# Side-chain replacements in a minibinder against a fungal kinase-domain protein

The target was a fungal-type protein kinase domain-containing protein from Agaricales.

Target sequence: MPWPEGVVEQFEIVDLYTSEESEFYGPFNSLLADLFPSSEHYQVSPQAKRIDESLDFTFQYIVRRRLIPVFFLEIKTFRSLTLLSARGSADNEMRRSFREFASGTTPIPTLYGLSAFGPQFCVYVFQSDTRRIDPPAIARDLVVINDTAPADRWAYNLLEPTGEAKLREIVNAVKGMSAGL

Starting binder sequence: LTEEDIAALRREERFLERFLRELLAARREMRGPESYKYTAKQKRHVEESIGELEAQLRATRRALQ

Modelled complex:
């Protein structure tokens, strides 16, 4: 597990079952600052965005290189992963964020986003040329039990070797695309 | 229910059962000899999480035949 010890410690200190989403903000800030350092011209910026049909907010970090958005991360509590409504909301907000980032000209061919419930995450990918988002939207059907955001999408845990490897793969791809910015 | 619906519900059930096992293990530790290491808030969060998850699991099981 080659994350810096200081980053791991911050994640391990969090009450995993906290109801307070903000307890995860610090650990993620430390992780992103390690992955996207200012010495390489990256800026990691926090933002709270109102969810359109509610009084709730989505908290995100936006990573920019030389002021161009190249990656983003949206954070929910770990305990809410068991709630169909929370997973659905997380999926909707990821798709909304891609629409907002893609409303102008994007200088990179692929924009990555991370949806996280505590340390567990799903990778979202937007292709600029086709405007497709993966994982794809699952259409609502007439059965109330339809889950438009299945739990197995959040299959990676960043504190485990496979989750670390996946996140480093994404970061390397982002840096490769943004090197000429 | 379609075969795809049933498969999705069984995946959800297995996920909720795994999550519940972790919560019950955490509660057991918080009630054991190391109880003093945990705040009242931490203990409350685990209890709340168990209750929420048990409700979701009951709903998932109700939807299966």
């Amino acid at each position: 597990m080659p994350w810096p010890e200081g980053v791991v410690e911050q994640f391990e200190i969090v009450d995993l079952y906290t109801s307070e989403e903000s307890e995860f903000y610090g650990p993620f800030n430390s992780l992103l600052a390690d992955l996207f350092p200012s010495s390489e011209h990256y800026q990691v910026s926090p933002q709270a965005k109102r969810i359109d049909e509610s009084l709730d907010f989505t908290f995100q970090y936006i990573v920019r290189r030389r002021l161009i958005p190249v990656f983003f991360l949206e954070i929910k509590t770990f305990r809410s992963l068991t709630l169909l409504s929370a997973r659905g909301s997380a999926d909707n907000e990821m798709r909304r964020s891609f629409r907002e980032f893609a409303s102008g000209t994007t200088p990179i061919p692929t924009l990555y986003g991370l949806s996280a419930f505590g340390p567990q995450f799903c990778v979202y990918v937007f292709q600029s040329d086709t405007r497709r988002i993966d994982p794809p939207a699952i259409a609502r059907d007439l059965v109330v039990i339809n889950d438009t955001a299945p739990a197995d999408r959040w299959a990676y845990n960043l504190l485990e070797p496979t989750g670390e490897a996946k996140l480093r793969e994404i970061v390397n791809a982002v840096k490769g695309m943004s090197a000429g910015l | 229910l379609t075969e795809e619906d049933i498969a999705a519900l069984r995946r959800e059930e297995r996920f909720l059962e795994r999550f519940l096992r972790e919560l019950l293990a955490a509660r057991r530790e918080m009630r054991g000899p190391e109880s003093y290491k945990y705040t009242a808030k931490q203990k409350r969060h685990v209890e709340e999480s168990i209750g929420e998850l048990e409700a979701q699991l009951r709903a998932t099981r109700r939807a299966l035949q």

Every structure and binding outcome described here was predicted by computation, and none was measured.

## Helix 2 near target L83, and the binder's N-terminus

When Q56->A was modeled in helix 2 of the starting binder, the complex was greatly stabilized. The glutamine had rested against target L83, whereas the alanine only grazed target T82, so the contacts alone did not explain the gain. Alanine favors a helix, and it may also have spared the cost of confining a flexible polar side chain beside a leucine. This mutant became the best design so far.

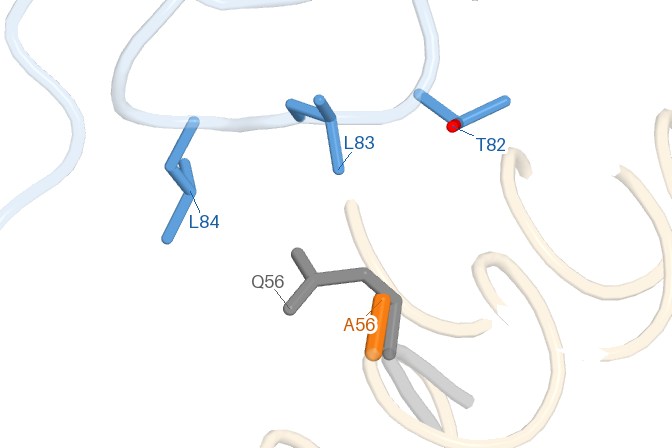
Q56->A with target T82, L83 and L84, showing the old side chain in gray, the new one in orange and the target's residues in blue. The close-ups each come from a single predicted structure, whose polar contacts are dashed; the text follows the consensus of the predictions, so the two can differ.

L1->I, in the loop at the binder's N-terminus, was flagged for a predicted loss of affinity. Leucine had made glancing contact with target V144, and isoleucine found no lasting partner. So faint a contact seemed too little to account for the decline, and the replacement was dropped.

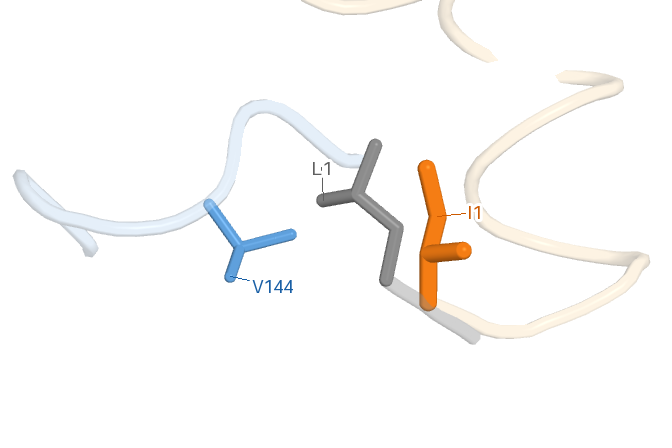
L1->I at the start of the binder, with target V144.

When L1->V was introduced into the best design so far, predicted binding declined sharply. Valine lost the same light touch on target V144 as isoleucine, which left its larger penalty unexplained. Both residues branch at the beta carbon, and bulk so close to the backbone may have suited this terminus poorly. Leucine stayed.

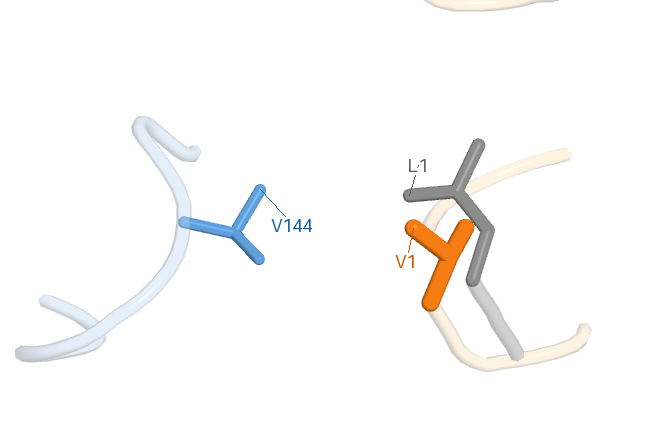
L1->V, shown with target V144.

## Around target Y17 and D15

Modeling F19->L in helix 1 gave a severely destabilized complex. The phenylalanine had lain against target Y17, F78 and T82, spanning a loop and a helix of the target. With leucine, the binder could not be placed reliably, so there were no new contacts to read. Leucine is still hydrophobic, which suggested that this patch needed the breadth or aromatic character of the ring. F19 was retained.

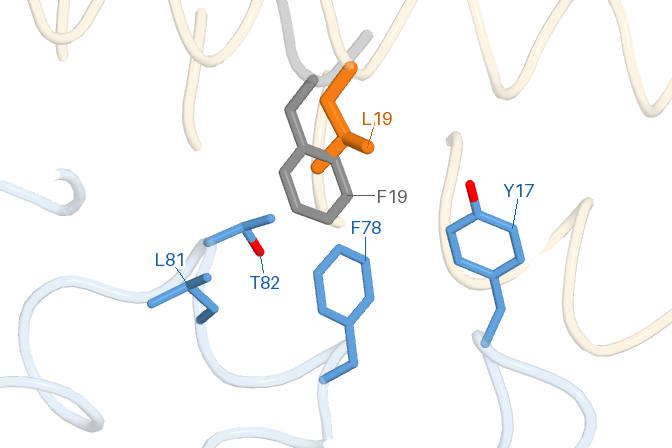
F19->L among target Y17, F78, L81 and T82.

For H45->N in helix 2, the prediction pointed to a gain in affinity. Histidine had hydrogen-bonded to target D15 and leaned on target Y17 and T18. Asparagine gave up T18 but kept the D15 bond and the Y17 contact, and it added a hydrogen bond to target R79. An amide can donate and accept at once, which probably suited a site between a carboxylate and an arginine. The replacement was carried forward alongside A56.

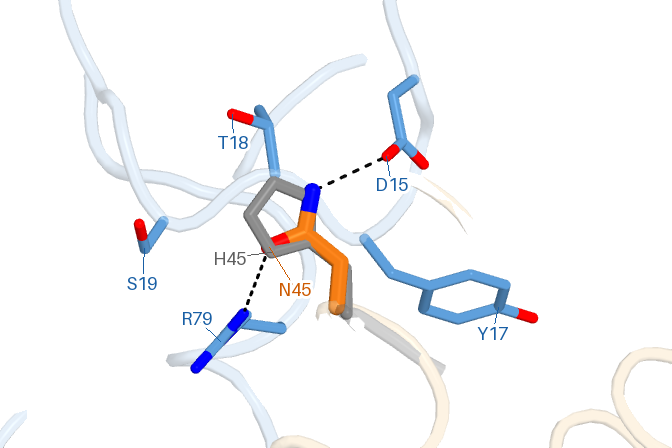
H45->N with target D15, Y17, T18, S19 and R79.

## The N-terminus, and helix 2 along target R79 and T82

With L1->M introduced into the best design so far, predicted binding held steady. Methionine also failed to keep leucine's slight contact with target V144, so losing it was unlikely to be what had hurt isoleucine and valine. Beta branching, absent from both leucine and methionine, fitted the pattern better, though it remained an inference. The binder kept L1.

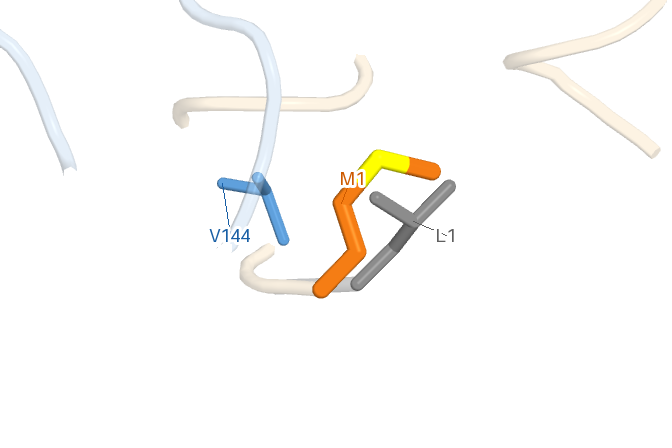
L1->M, shown with target V144.

When L53->V was modeled in helix 2, the complex was stabilized. Both side chains sat against target T82, but in the mutant, binder S49, a helical turn away, also came to rest on target R79. The shorter side chain may have let this stretch of helix settle more snugly against the target. V53 joined N45 and A56 in the best design so far.

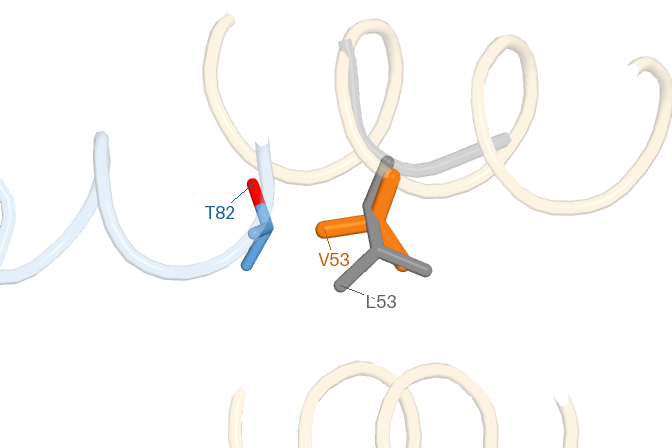
L53->V beside target T82.

S49->Q, also in helix 2, came back with a predicted loss of affinity. Like serine, glutamine lay against target R79, and it even added a hydrogen bond to that residue's backbone. The contacts therefore offered no reason for the decline. Perhaps fitting and ordering a longer side chain in a close approach cost more than the bond returned. Serine was kept.

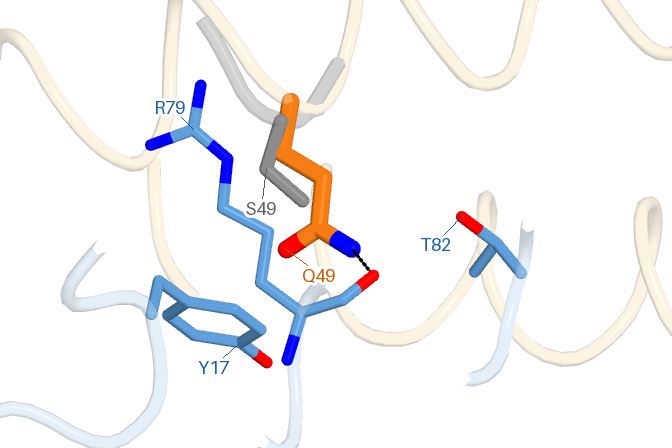
S49->Q with target Y17, R79 and T82.

## Along helix 1

Introducing F15->L into the best design so far made predicted binding fall steeply. The ring had covered target L81, T82 and A151, and leucine reached only A151. Its neighbors changed too: binder F19 left target Y17 for L81, while binder E12 met target L84 and was no longer close to the like charge of target D147. The large ring probably both filled its own patch and helped hold helix 1 in position. The replacement was discarded.

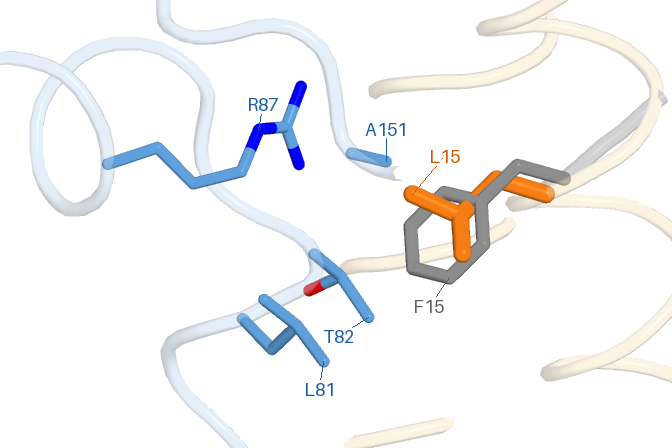
F15->L with target L81, T82, R87 and A151.

When R28->A was modeled farther along helix 1, the complex was essentially unaffected. Neither arginine nor alanine made any persistent contact with the target, consistent with a position outside the interface, where side-chain length and charge mattered little. R28 stayed in place.

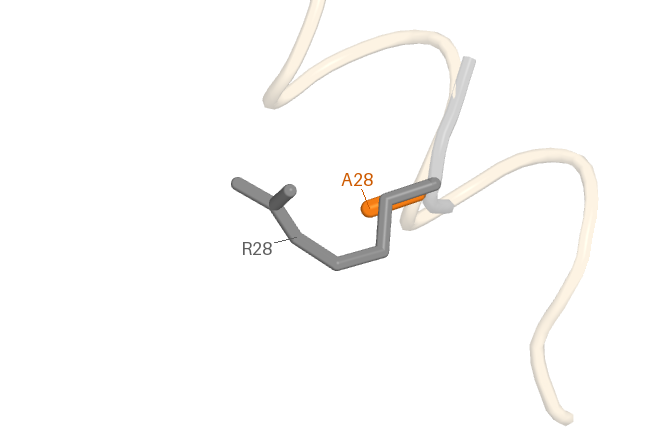
R28->A on the binder, with no target residue near enough to be drawn.

E22->Q registered as making little difference to predicted affinity. The acid and the amide each just brushed target Y17. A salt bridge appeared elsewhere, between binder K41 and target E20, but brought no evident benefit. The charge at position 22 seemed dispensable, and the best design so far was left as it was.

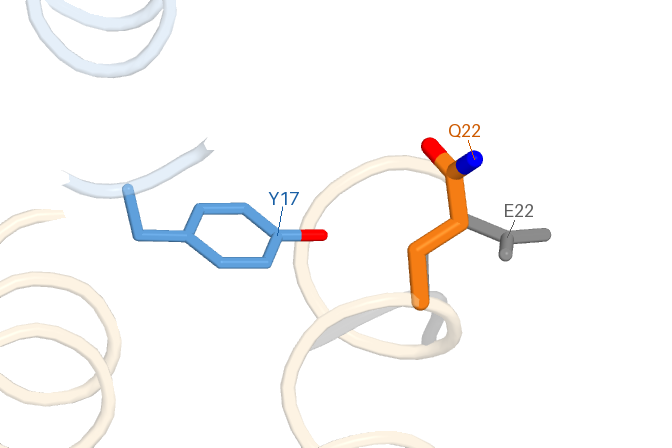
E22->Q near target Y17.

Once E12->Q was introduced, predicted binding dropped by a wide margin. Glutamate had formed a salt bridge with target R87 while sitting near the like charge of target D147. Glutamine removed that repulsion and still hydrogen-bonded to R87, but a neutral bond was apparently a poor substitute for the ion pair. The same swap that had been harmless at position 22 was costly here, and E12 was retained.

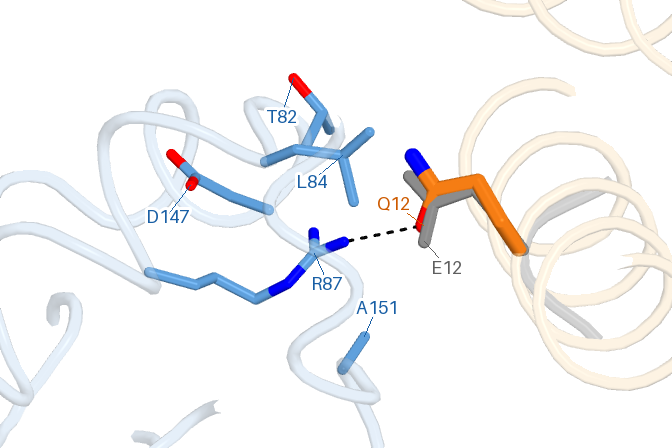
E12->Q with target T82, L84, R87, D147 and A151.

## Between the target's D15–Y17 loop and its R79 helix

In the model of Q42->A, on helix 2, the complex was about as stable as before. Glutamine had lain against target D15, which alanine scarcely reached. That contact seemed to contribute little, or else alanine's preference for helices made up for it. The replacement was not carried forward.

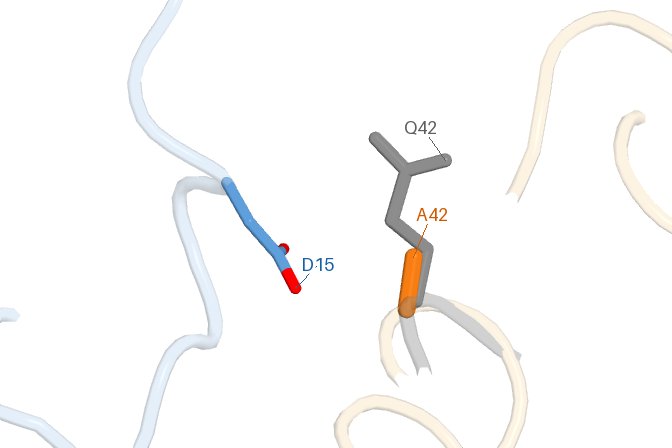
Q42->A beside target D15.

L23->W in helix 1 was flagged for lower predicted affinity. Leucine had touched only target Y17, whereas tryptophan spread across Y17, F78, R79 and T82, and the binder shifted on the target. Binder F19 traded target Y17 for L81, and binder S49 came off target R79. Binder A26 reached target Y17, and binder E12 met target L84 while leaving the vicinity of D147. The bulky indole seemed to win its contacts by displacing a better arrangement, and L23 stayed.

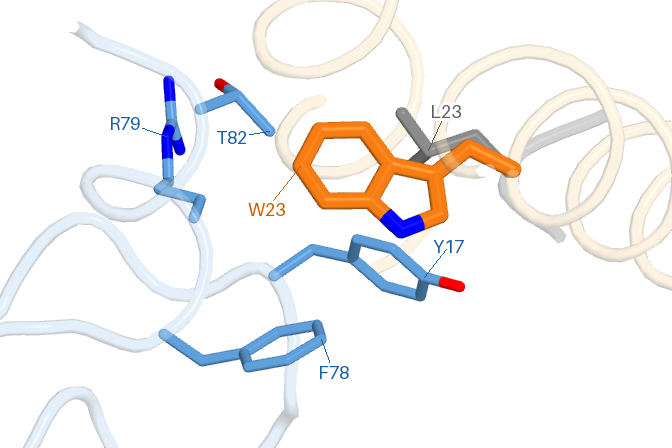
L23->W with target Y17, F78, R79 and T82.

When E52->D was introduced into helix 2 of the best design so far, predicted binding hardly moved. The shorter acid preserved the salt bridge to target R79, although binder S49 lost its contact with that arginine. Either acid appeared able to serve, and the S49 contact was evidently not essential in itself. Glutamate was kept.

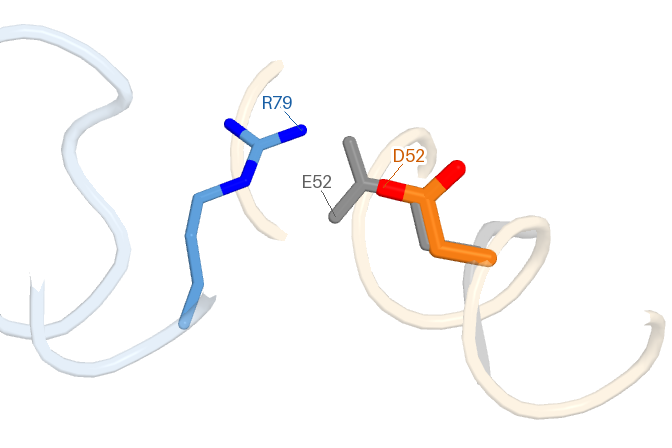
E52->D beside target R79.

Modeling F19->T in helix 1 destabilized the complex. Threonine held on to target T82 but lost target Y17 and F78, the ring's aromatic partners. As with leucine, this suggested a need for a broad aromatic side chain, although the contacts did not explain why the small, polar threonine was the less damaging of the two. F19 again stayed.

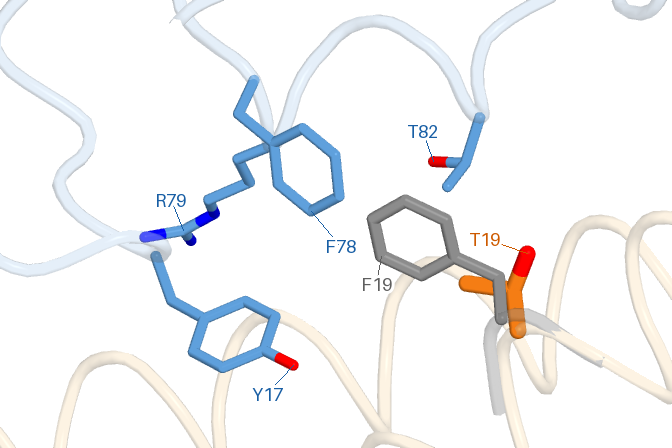
F19->T with target Y17, F78, R79 and T82.

For S49->D in helix 2, the prediction signaled a large loss of affinity. Serine had rested on target R79, and an acid might have been expected to pair with it, but the mutant gave no trustworthy binding arrangement. Binder E48 and E52 already engaged that arginine, so another carboxylate may have crowded like charges together. Taken with the glutamine result, this suggested a site suited to a small, neutral residue. The replacement was rejected.

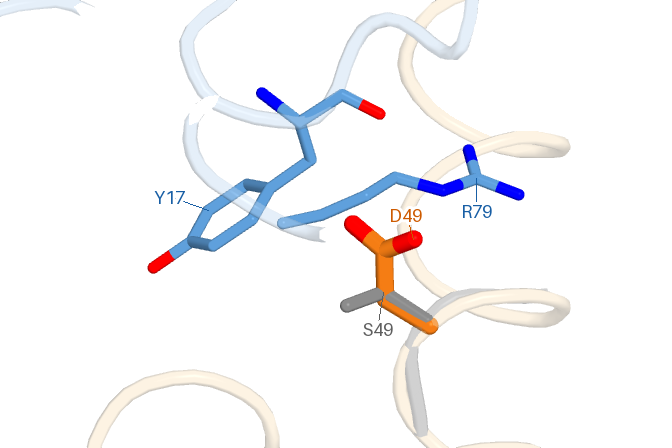
S49->D laid onto the earlier design's pose, with target Y17 and R79.

## The interface as a whole

The best design overall combined H45->N, L53->V and Q56->A. It was predicted to bind far better than the starting binder, and its interface was modeled with confidence.

Final binder sequence: LTEEDIAALRREERFLERFLRELLAARREMRGPESYKYTAKQKRNVEESIGEVEAALRATRRALQ

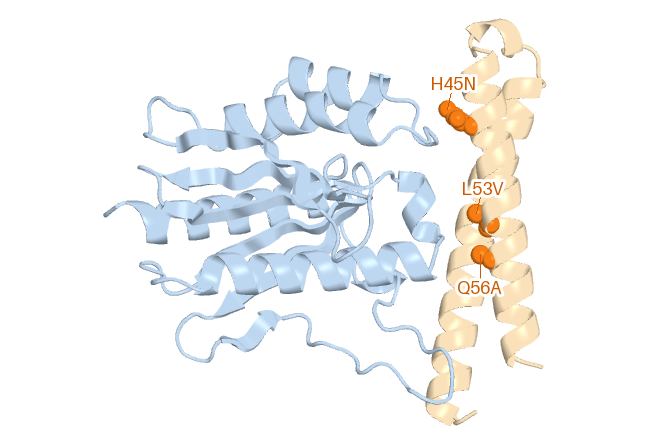
The whole final complex, with the target in pale blue, the binder in pale orange and the side chains that differ from the start as orange spheres.

On helix 1, the predictions favored aromatic rings at binder positions 15 and 19, with F15 over target L81, T82 and A151, and F19 over target Y17, F78 and T82. They also favored a negative charge at position 12, facing target R87. Leucines flanked the rings, L23 on target Y17 and the untested L16 on target T82.

On helix 2, they favored compact side chains: asparagine at 45 to hydrogen-bond with target D15 and R79, serine at 49 against R79, valine at 53 against T82, and alanine at 56. Acids at binder positions 48 and 52 paired with target R79, though neither charge was ever removed to test its worth. The replacements tried at binder positions 22, 28 and 42 made little difference.

The changes to avoid in the binder, by these predictions, were removing either ring, neutralizing E12, putting something as bulky as tryptophan at 23, placing a longer or acidic side chain at 49, and starting the chain with a beta-branched residue.